Shaping a minibinder against a LytTR family regulator

A phenylalanine in a loop of the target offered its aromatic ring to the binder, with a tyrosine, an isoleucine and a valine extending the nonpolar surface nearby. The target was a LytTR family transcriptional regulator from Emticicia, possibly a single domain of it, and the binder was a 92-residue helical miniprotein. Nobody measured binding here, and every structure and outcome came from computational prediction.

Target sequence: MTYFDCSEDIMQIVYLEADVNYTIYHFFNGKKIILPTTLKRHEAKENLRHFLRVHRSFLLNPDYIIGMRKEGKKVSIQMVNGKEVLVSRRKKPIIKHLKKQQFLIA

Starting binder: GEEEEEESEEEMLKRQMNFLQKKAKMEKQSSDDDDVIKAWDYIVKAIEKLKKTKNKRALAREIIKELKKIEDKLKGHISFKMIFLFLKELAQ

Predicted structure:
């Protein structure tokens, strides 16, 4: 995957999504790249270490988070491209770290 | 996937520019260095002009030229890299 070894391309990734046997990269410019590897394998890559696994199907770039919504006990993260991802119960501790560090919203 | 065919290229660019401008405004507000504040203020204003121009390619090229002059002050900021890459693509 030489296309993804460039650090400039990593900066444009909004989030990764698991789709059955594929992982979909969603880019800031609307481009998508579909690869026949598991999300777990992509999550392990050094260049993606700061991405946040908030759901078994979603790996998010925190630099492209625009908001977070709480409705009762449910927490959702809003991405710049309109995607809203429900944070799974087991992943809620990740949210506490985000609030401390860097949300564009309070 | 939400509504990829519904959003026009123009609407996507406007959303992208609004997001990047918000990033620049936050960087300006969070800095206490006058030169860094002035640099981010330039970027905020440059993106505002970019939203209004009919020739975004030409203006993006002009903005890139100016950003290279102040790059050393901002190159450690992730928001600067995101803005610079966006402008490079637009300038193509």
């Amino acid at each position: 995957m030489t296309y993804f070894d460039c650090s400039e391309d990593i900066m444009q990734i909004v989030y990764l999504e698991a789709d059955v046997n594929y992982t979909i990269y969603h880019f800031f410019n609307g481009k998508k790249i579909i690869l026949p590897t598991t999300l777990k394998r992509h999550e392990a890559k050094e260049n993606l270490r700061h991405f946040l696994r908030v759901h078994r199907s979603f790996l998010l770039n925190p630099d492209y988070i625009i908001g977070m919504r709480k409705e009762g006990k449910k927490v959702s993260i809003q991405m710049v491209n309109g995607k809203e991802v429900l944070v799974s119960r087991r992943k809620k501790p990740i949210i506490k770290h985000l609030k401390k560090q860097q949300f564009l919203i309070a | 996937g939400e509504e990829e065919e519904e959003e026009s290229e123009e609407e996507m660019l406007k959303r992208q520019m609004n997001f990047l401008q918000k990033k620049a405004k936050m960087e300006k507000q969070s800095s206490d260095d006058d030169d860094v504040i002035k640099a981010w203020d330039y970027i905020v204003k440059a993106i505002e002009k970019l939203k209004k121009t009919k020739n975004k390619r030409a203006l993006a090229r002009e903005i890139i030229k100016e950003l290279k002059k102040i790059e050393d002050k901002l190159k450690g900021h992730i928001s600067f890299k995101m803005i610079f890459l966006f402008l490079k693509e637009l300038a193509q």

That phenylalanine was the target's F28. The binder's first helix lay across F28, Y64, I66 and V80, while its fourth helix reached target residues including E8, M11 and N29. Each variant was built on the incumbent, the best design up to that point, and compared with it.

Bearing the Q16N replacement, the binder was predicted to bind the target much more strongly. In the first helix, asparagine did what glutamine had done, resting against the target's F28 and hydrogen bonding to its backbone. Binder M12 also gained contact with target N29, and binder R15 with target V80. The shorter amide may have let the helix settle closer. Q16N was carried forward.

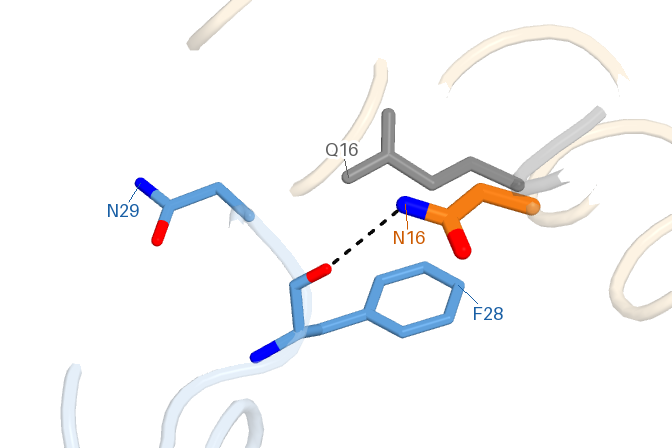
Q16N beside target F28 and N29, with the old side chain gray, the new one orange and target residues blue. Here and below, any dashes link polar atoms that lie close in one sampled model; a bond that most other predictions lack is treated as absent in the text.

Versus the incumbent, G1N was predicted to bind about equally well and was not kept. Neither residue at the binder's N-terminus made steady contact with the target. Binder R15 lost its nonpolar contact with target V80, apparently at little cost.

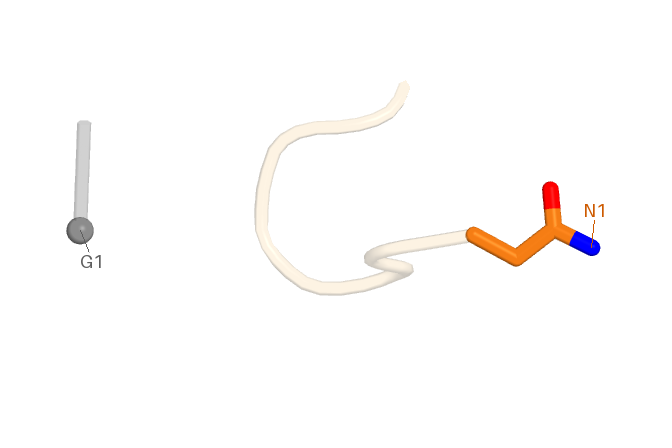
G1N, with no target residue near enough to be drawn.

In the K23M variant, the binder's modelled hold on the target was far weaker. The first-helix lysine had hydrogen bonded to the backbone of target D63. Methionine has similar reach but no amino group to donate that bond, which may explain why the variant could not be placed reliably.

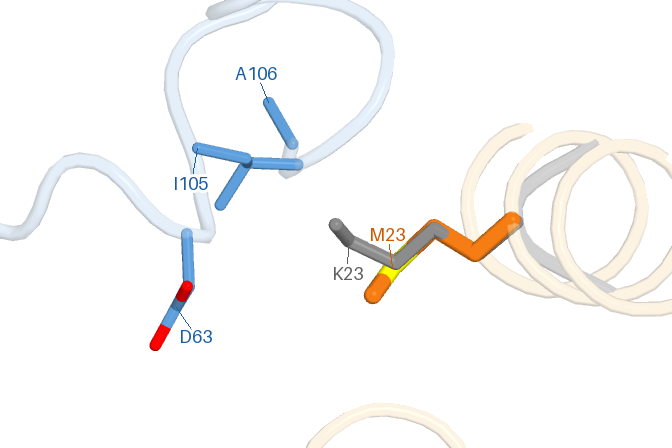
K23M with target D63, I105 and A106.

With F86L, the binder was expected to bind less strongly. The fourth-helix phenylalanine had leaned on target F28, whereas leucine only grazed it. The smaller side chain probably covered the target's ring less well.

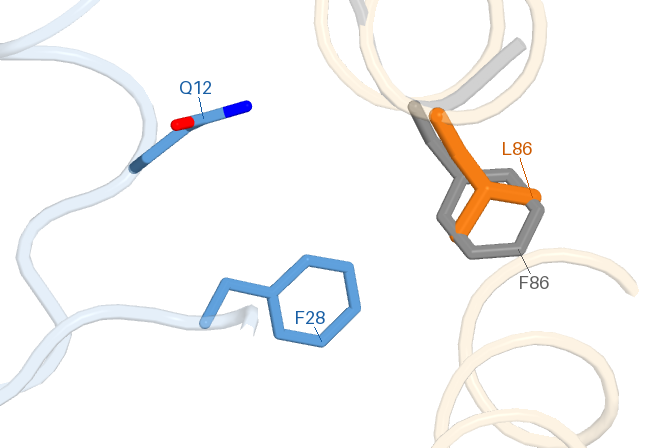
F86L with target Q12 and F28.

Against the incumbent, R15N was predicted to bind far worse. From the first helix, arginine had hydrogen bonded to the backbone of target V80 and lain against V80 and N81. With asparagine, the binder's position became uncertain. An amide can donate hydrogen bonds, but this one was probably too short to reach.

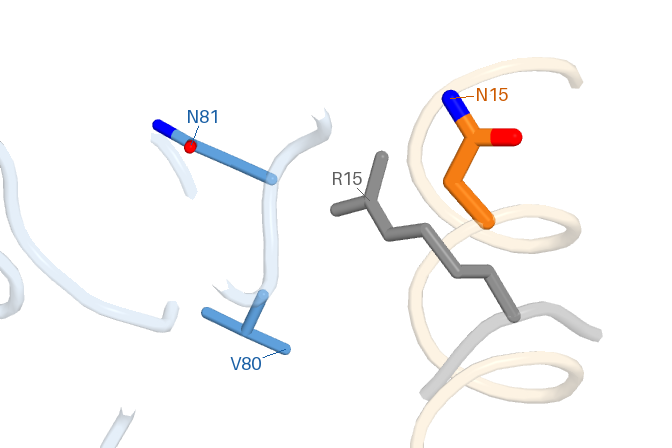
R15N with target V80 and N81.

F19E left the binder with a much weaker computed grip. The first-helix phenylalanine had nestled among target F28, Y64, I66 and V80, and no dependable complex emerged without it. Glutamate would both give up that nonpolar packing and bring a charge into a place where shedding water is costly.

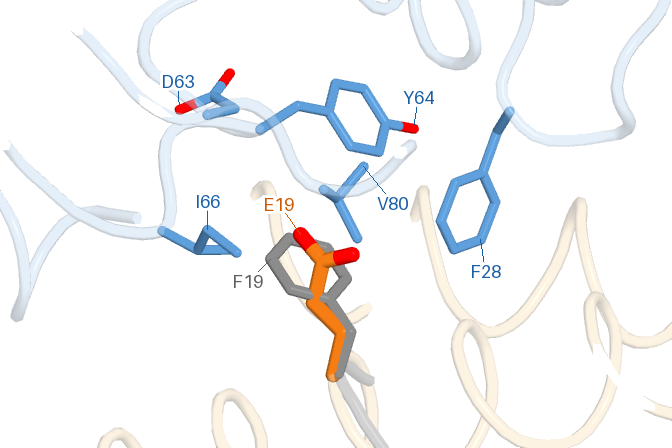
F19E among target F28, D63, Y64, I66 and V80.

Carrying K23E, the binder was predicted to bind much less strongly, and its placement was unresolved. Glutamate cannot replace lysine as a donor to the backbone of target D63, and its negative charge may also have been repelled by that aspartate.

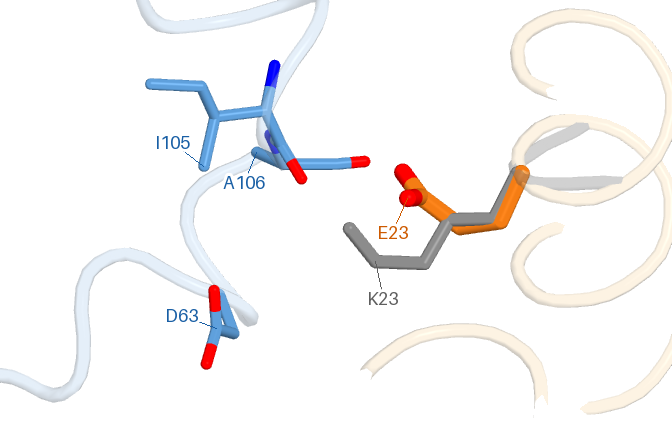
K23E with target D63, I105 and A106.

K23L was computed to bind far worse than the incumbent, again without a trustworthy arrangement. Leucine suits a helix and carries no charge, but it cannot hydrogen bond to target D63 either. Together with methionine, it suggested that charge repulsion was not needed to explain the losses here.

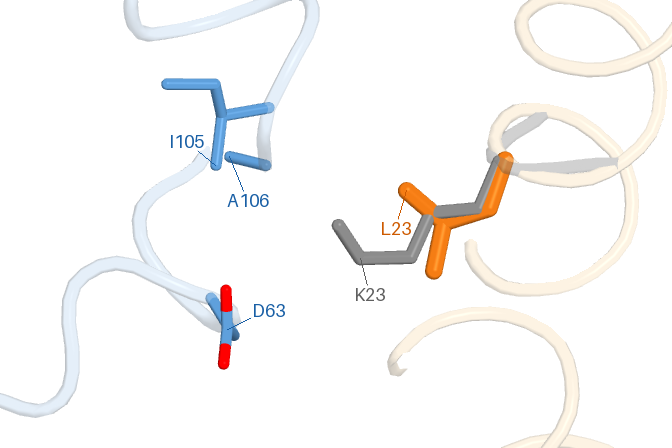
K23L with target D63, I105 and A106.

In the N16M variant, the predicted hold was far weaker. Methionine touched target F28 and V80 but gave up the hydrogen bond to the F28 backbone. The binder shifted, separating its M12, R15 and F19 from target N29, N81 and F28, respectively. The amide had probably helped keep the helix in register.

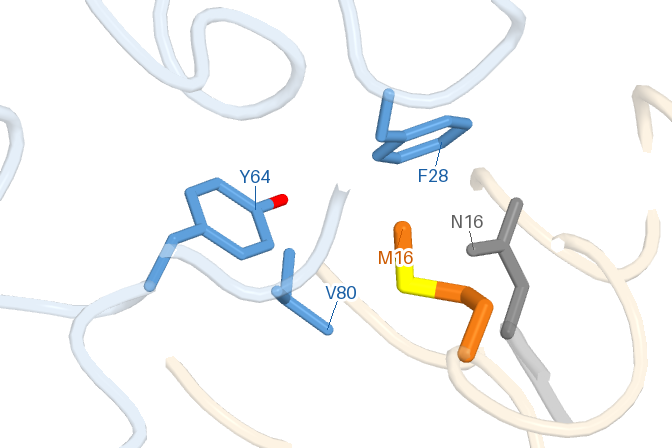
N16M with target F28, Y64 and V80.

Bearing M26I/G76K, the binder was expected to bind more strongly. In the first helix, M26 had rested on target L104, which isoleucine merely brushed. Position 76, in a binder loop, made no steady target contact as glycine or lysine. The contacts did not explain the gain, and neither replacement could be credited alone. Both were carried forward, joining Q16N in the incumbent.

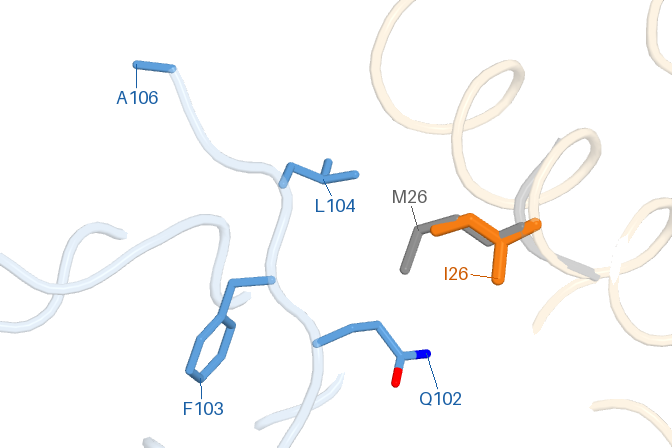
M26I with target Q102, F103, L104 and A106.

Versus this incumbent, K81R/L85T was predicted to bind about as well and was not adopted. In the fourth helix, arginine kept lysine's contact with target M11, while threonine kept leucine's contacts with target M11 and Q12 but not E8. Binder I78 traded target M11 for D63, and the backbone of binder M82 gained a hydrogen bond to target Q12. These changes may have roughly cancelled.

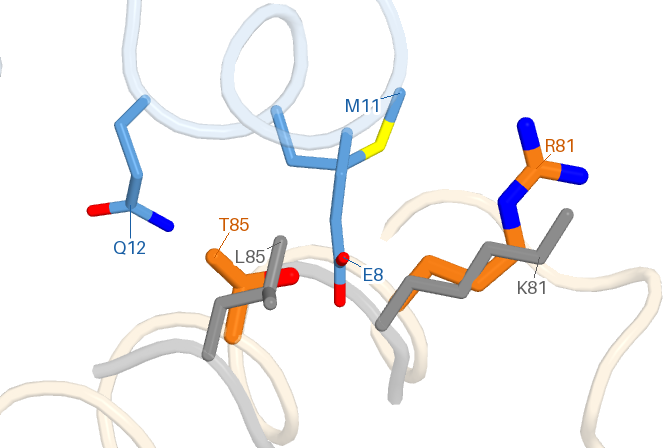
K81R/L85T with target E8, M11 and Q12.

With L20M/L85W, the modelled hold was much weaker. Binder L20 had sat against target F28, and binder L85 against target E8, M11 and Q12, but the variant found no convincing position. Tryptophan may have been too bulky for a site that had accepted threonine, although the methionine could also have contributed.

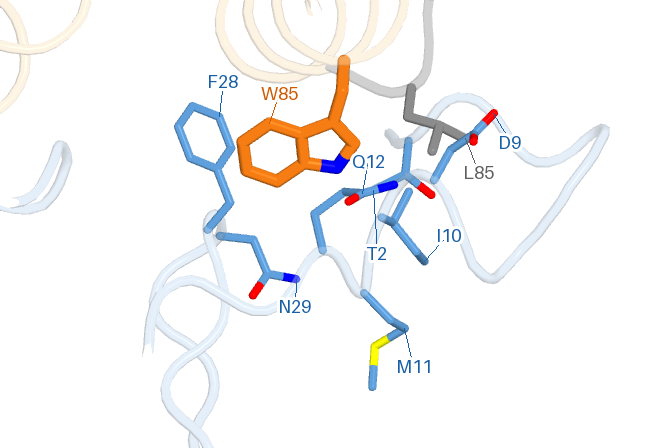
L85W with nearby target residues, including M11, Q12, F28 and N29.

Bearing R15I, the binder was predicted to bind far less strongly, with no reliable placement. Arginine's bond to the backbone of target V80 and its contact with N81 presumably needed a long, polar side chain, and isoleucine is short, branched and nonpolar.

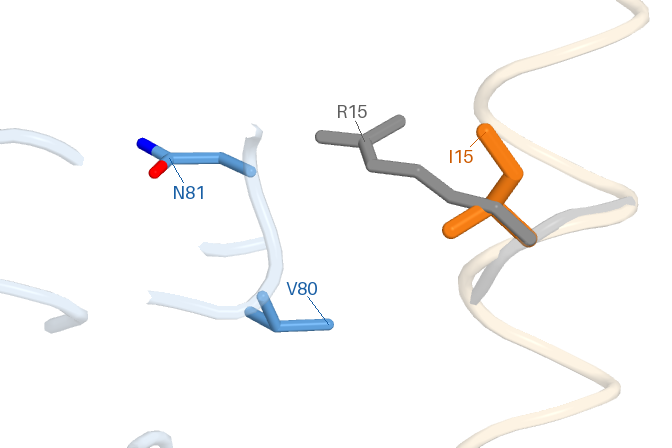
R15I with target V80 and N81.

Relative to the incumbent, N16R/I78A was expected to bind much worse. Arginine preserved both interactions with target F28 and added contact with N29, yet binder M12 and E89 lost their hold on N29, perhaps crowded out. In the fourth helix, I78 had lain against target M11, while alanine only skimmed M11 and D63. Either replacement, or both, could have been responsible.

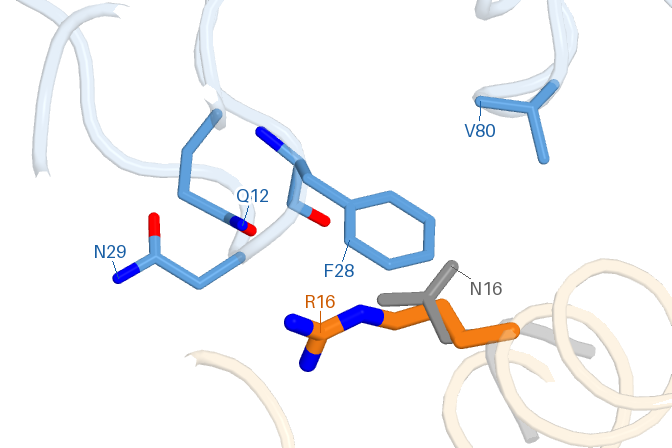
N16R with target Q12, F28, N29 and V80.

In the E89L variant, the computed grip was far weaker. The fourth-helix glutamate had touched and hydrogen bonded to target N29, whereas leucine met target Q12 instead. The binder moved, and its K81 and L85 lost target M11, suggesting that the polar bond had anchored this helix.

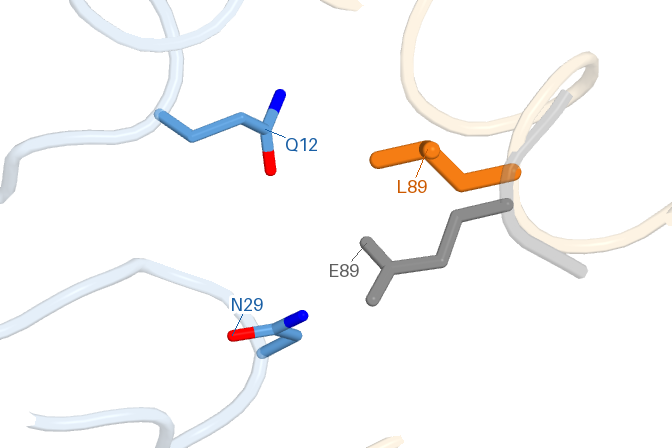
E89L with target Q12 and N29.

With R15H, the binder was predicted to bind much less strongly and could not be positioned with confidence. Histidine can donate a hydrogen bond but, like asparagine, probably lacked arginine's reach to the backbone of target V80. It is also usually uncharged, so charge may have mattered too.

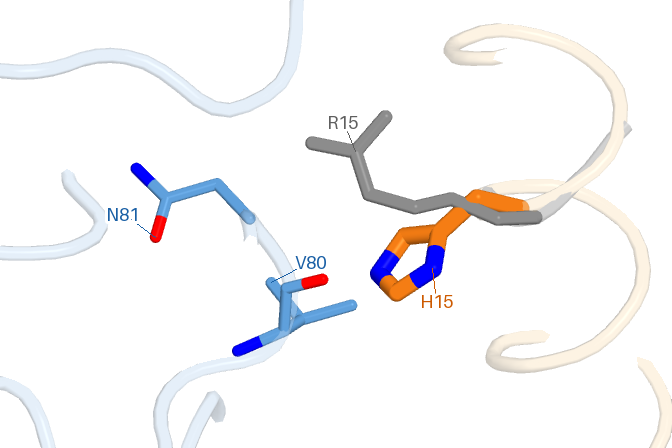
R15H with target V80 and N81.

Versus the incumbent, M12I/F86I was computed to bind far worse. The isoleucines kept the old contacts, first-helix position 12 with target N29 and position 86 with target F28. However, binder M82, L85 and E89 lost packing against target D63, M11 and N29, respectively. Branching close to the backbone may have unsettled the helices, but the two effects could not be separated.

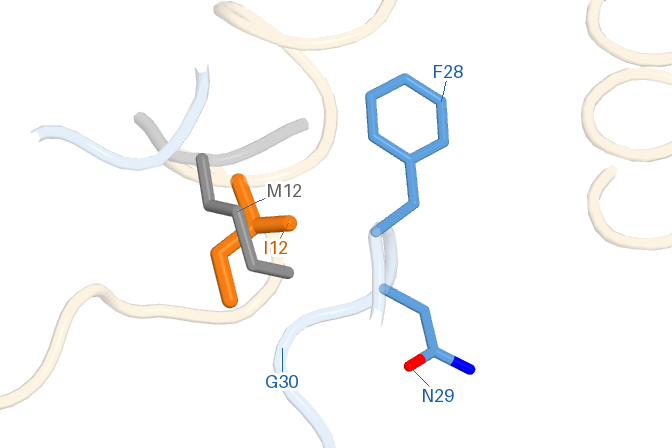
M12I with target F28, N29 and G30.

K81I gave a much weaker predicted hold and an uncertain complex. The binder's lysine had lain along target M11, as arginine did in K81R/L85T. This suggested that the position suited a long, flexible side chain with a charged tip better than a short, branched hydrophobe.

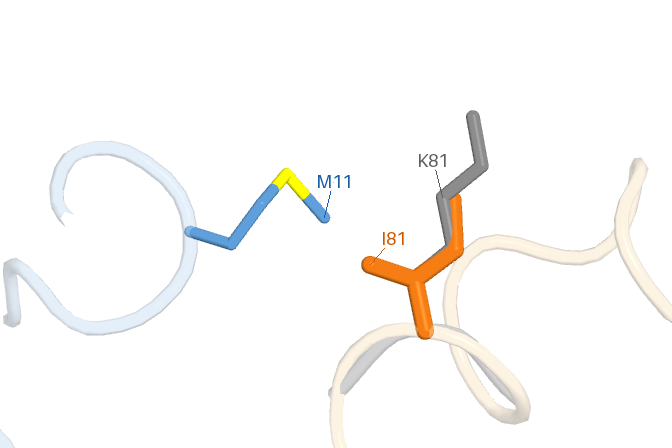
K81I with target M11.

Bearing K22R/K23N, the binder was expected to bind far less strongly, with no dependable placement. In the first helix, K22 had touched target L104 and K23 had bonded to the backbone of target D63. Asparagine was probably too short for that bond, consistent with the other losses at position 23, though K22R was never tested alone.

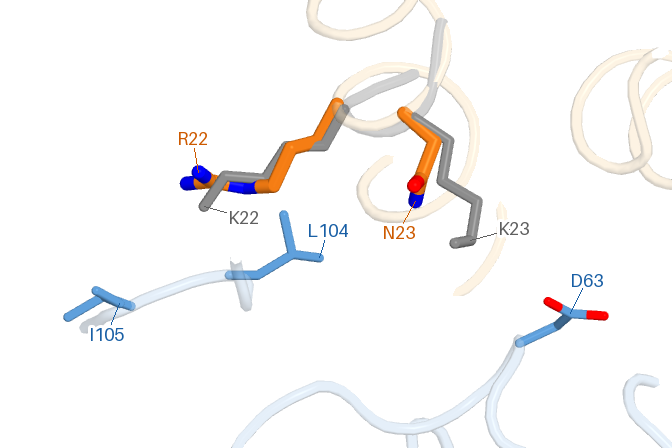
K22R/K23N with target D63, L104 and I105.

The best design overall was Q16N/M26I/G76K, predicted to bind far better than the starting binder and modelled with a confident interface.

Final binder: GEEEEEESEEEMLKRNMNFLQKKAKIEKQSSDDDDVIKAWDYIVKAIEKLKKTKNKRALAREIIKELKKIEDKLKKHISFKMIFLFLKELAQ

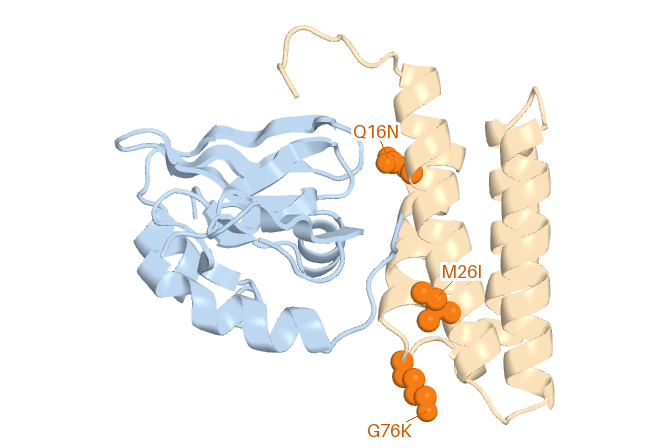
The final complex, with the target pale blue, the binder pale orange and side chains that differ from the start as orange spheres.

The predictions favored a nonpolar center held in place by hydrogen bonds. At that center they favored the binder's aromatic F19 among target F28, Y64, I66, V80 and L104, with binder F86 also covering F28. Around it they favored a short amide at binder position 16 for the target's F28 backbone, arginine at 15 for the V80 backbone, lysine at 23 for the D63 backbone and glutamate at 89 for N29. Beside target M11, they accepted a long, basic residue at binder position 81 and a modest one at 85. I26 and K76 were favored only as a pair.

The changes to avoid, by these predictions, were a negative charge at binder position 19, shorter side chains at 15, and loss of the hydrogen-bonding group at 16, 23 or 89. A smaller aliphatic residue at 86 and isoleucine at 81 were also disfavored, as, less certainly, was great bulk at 85.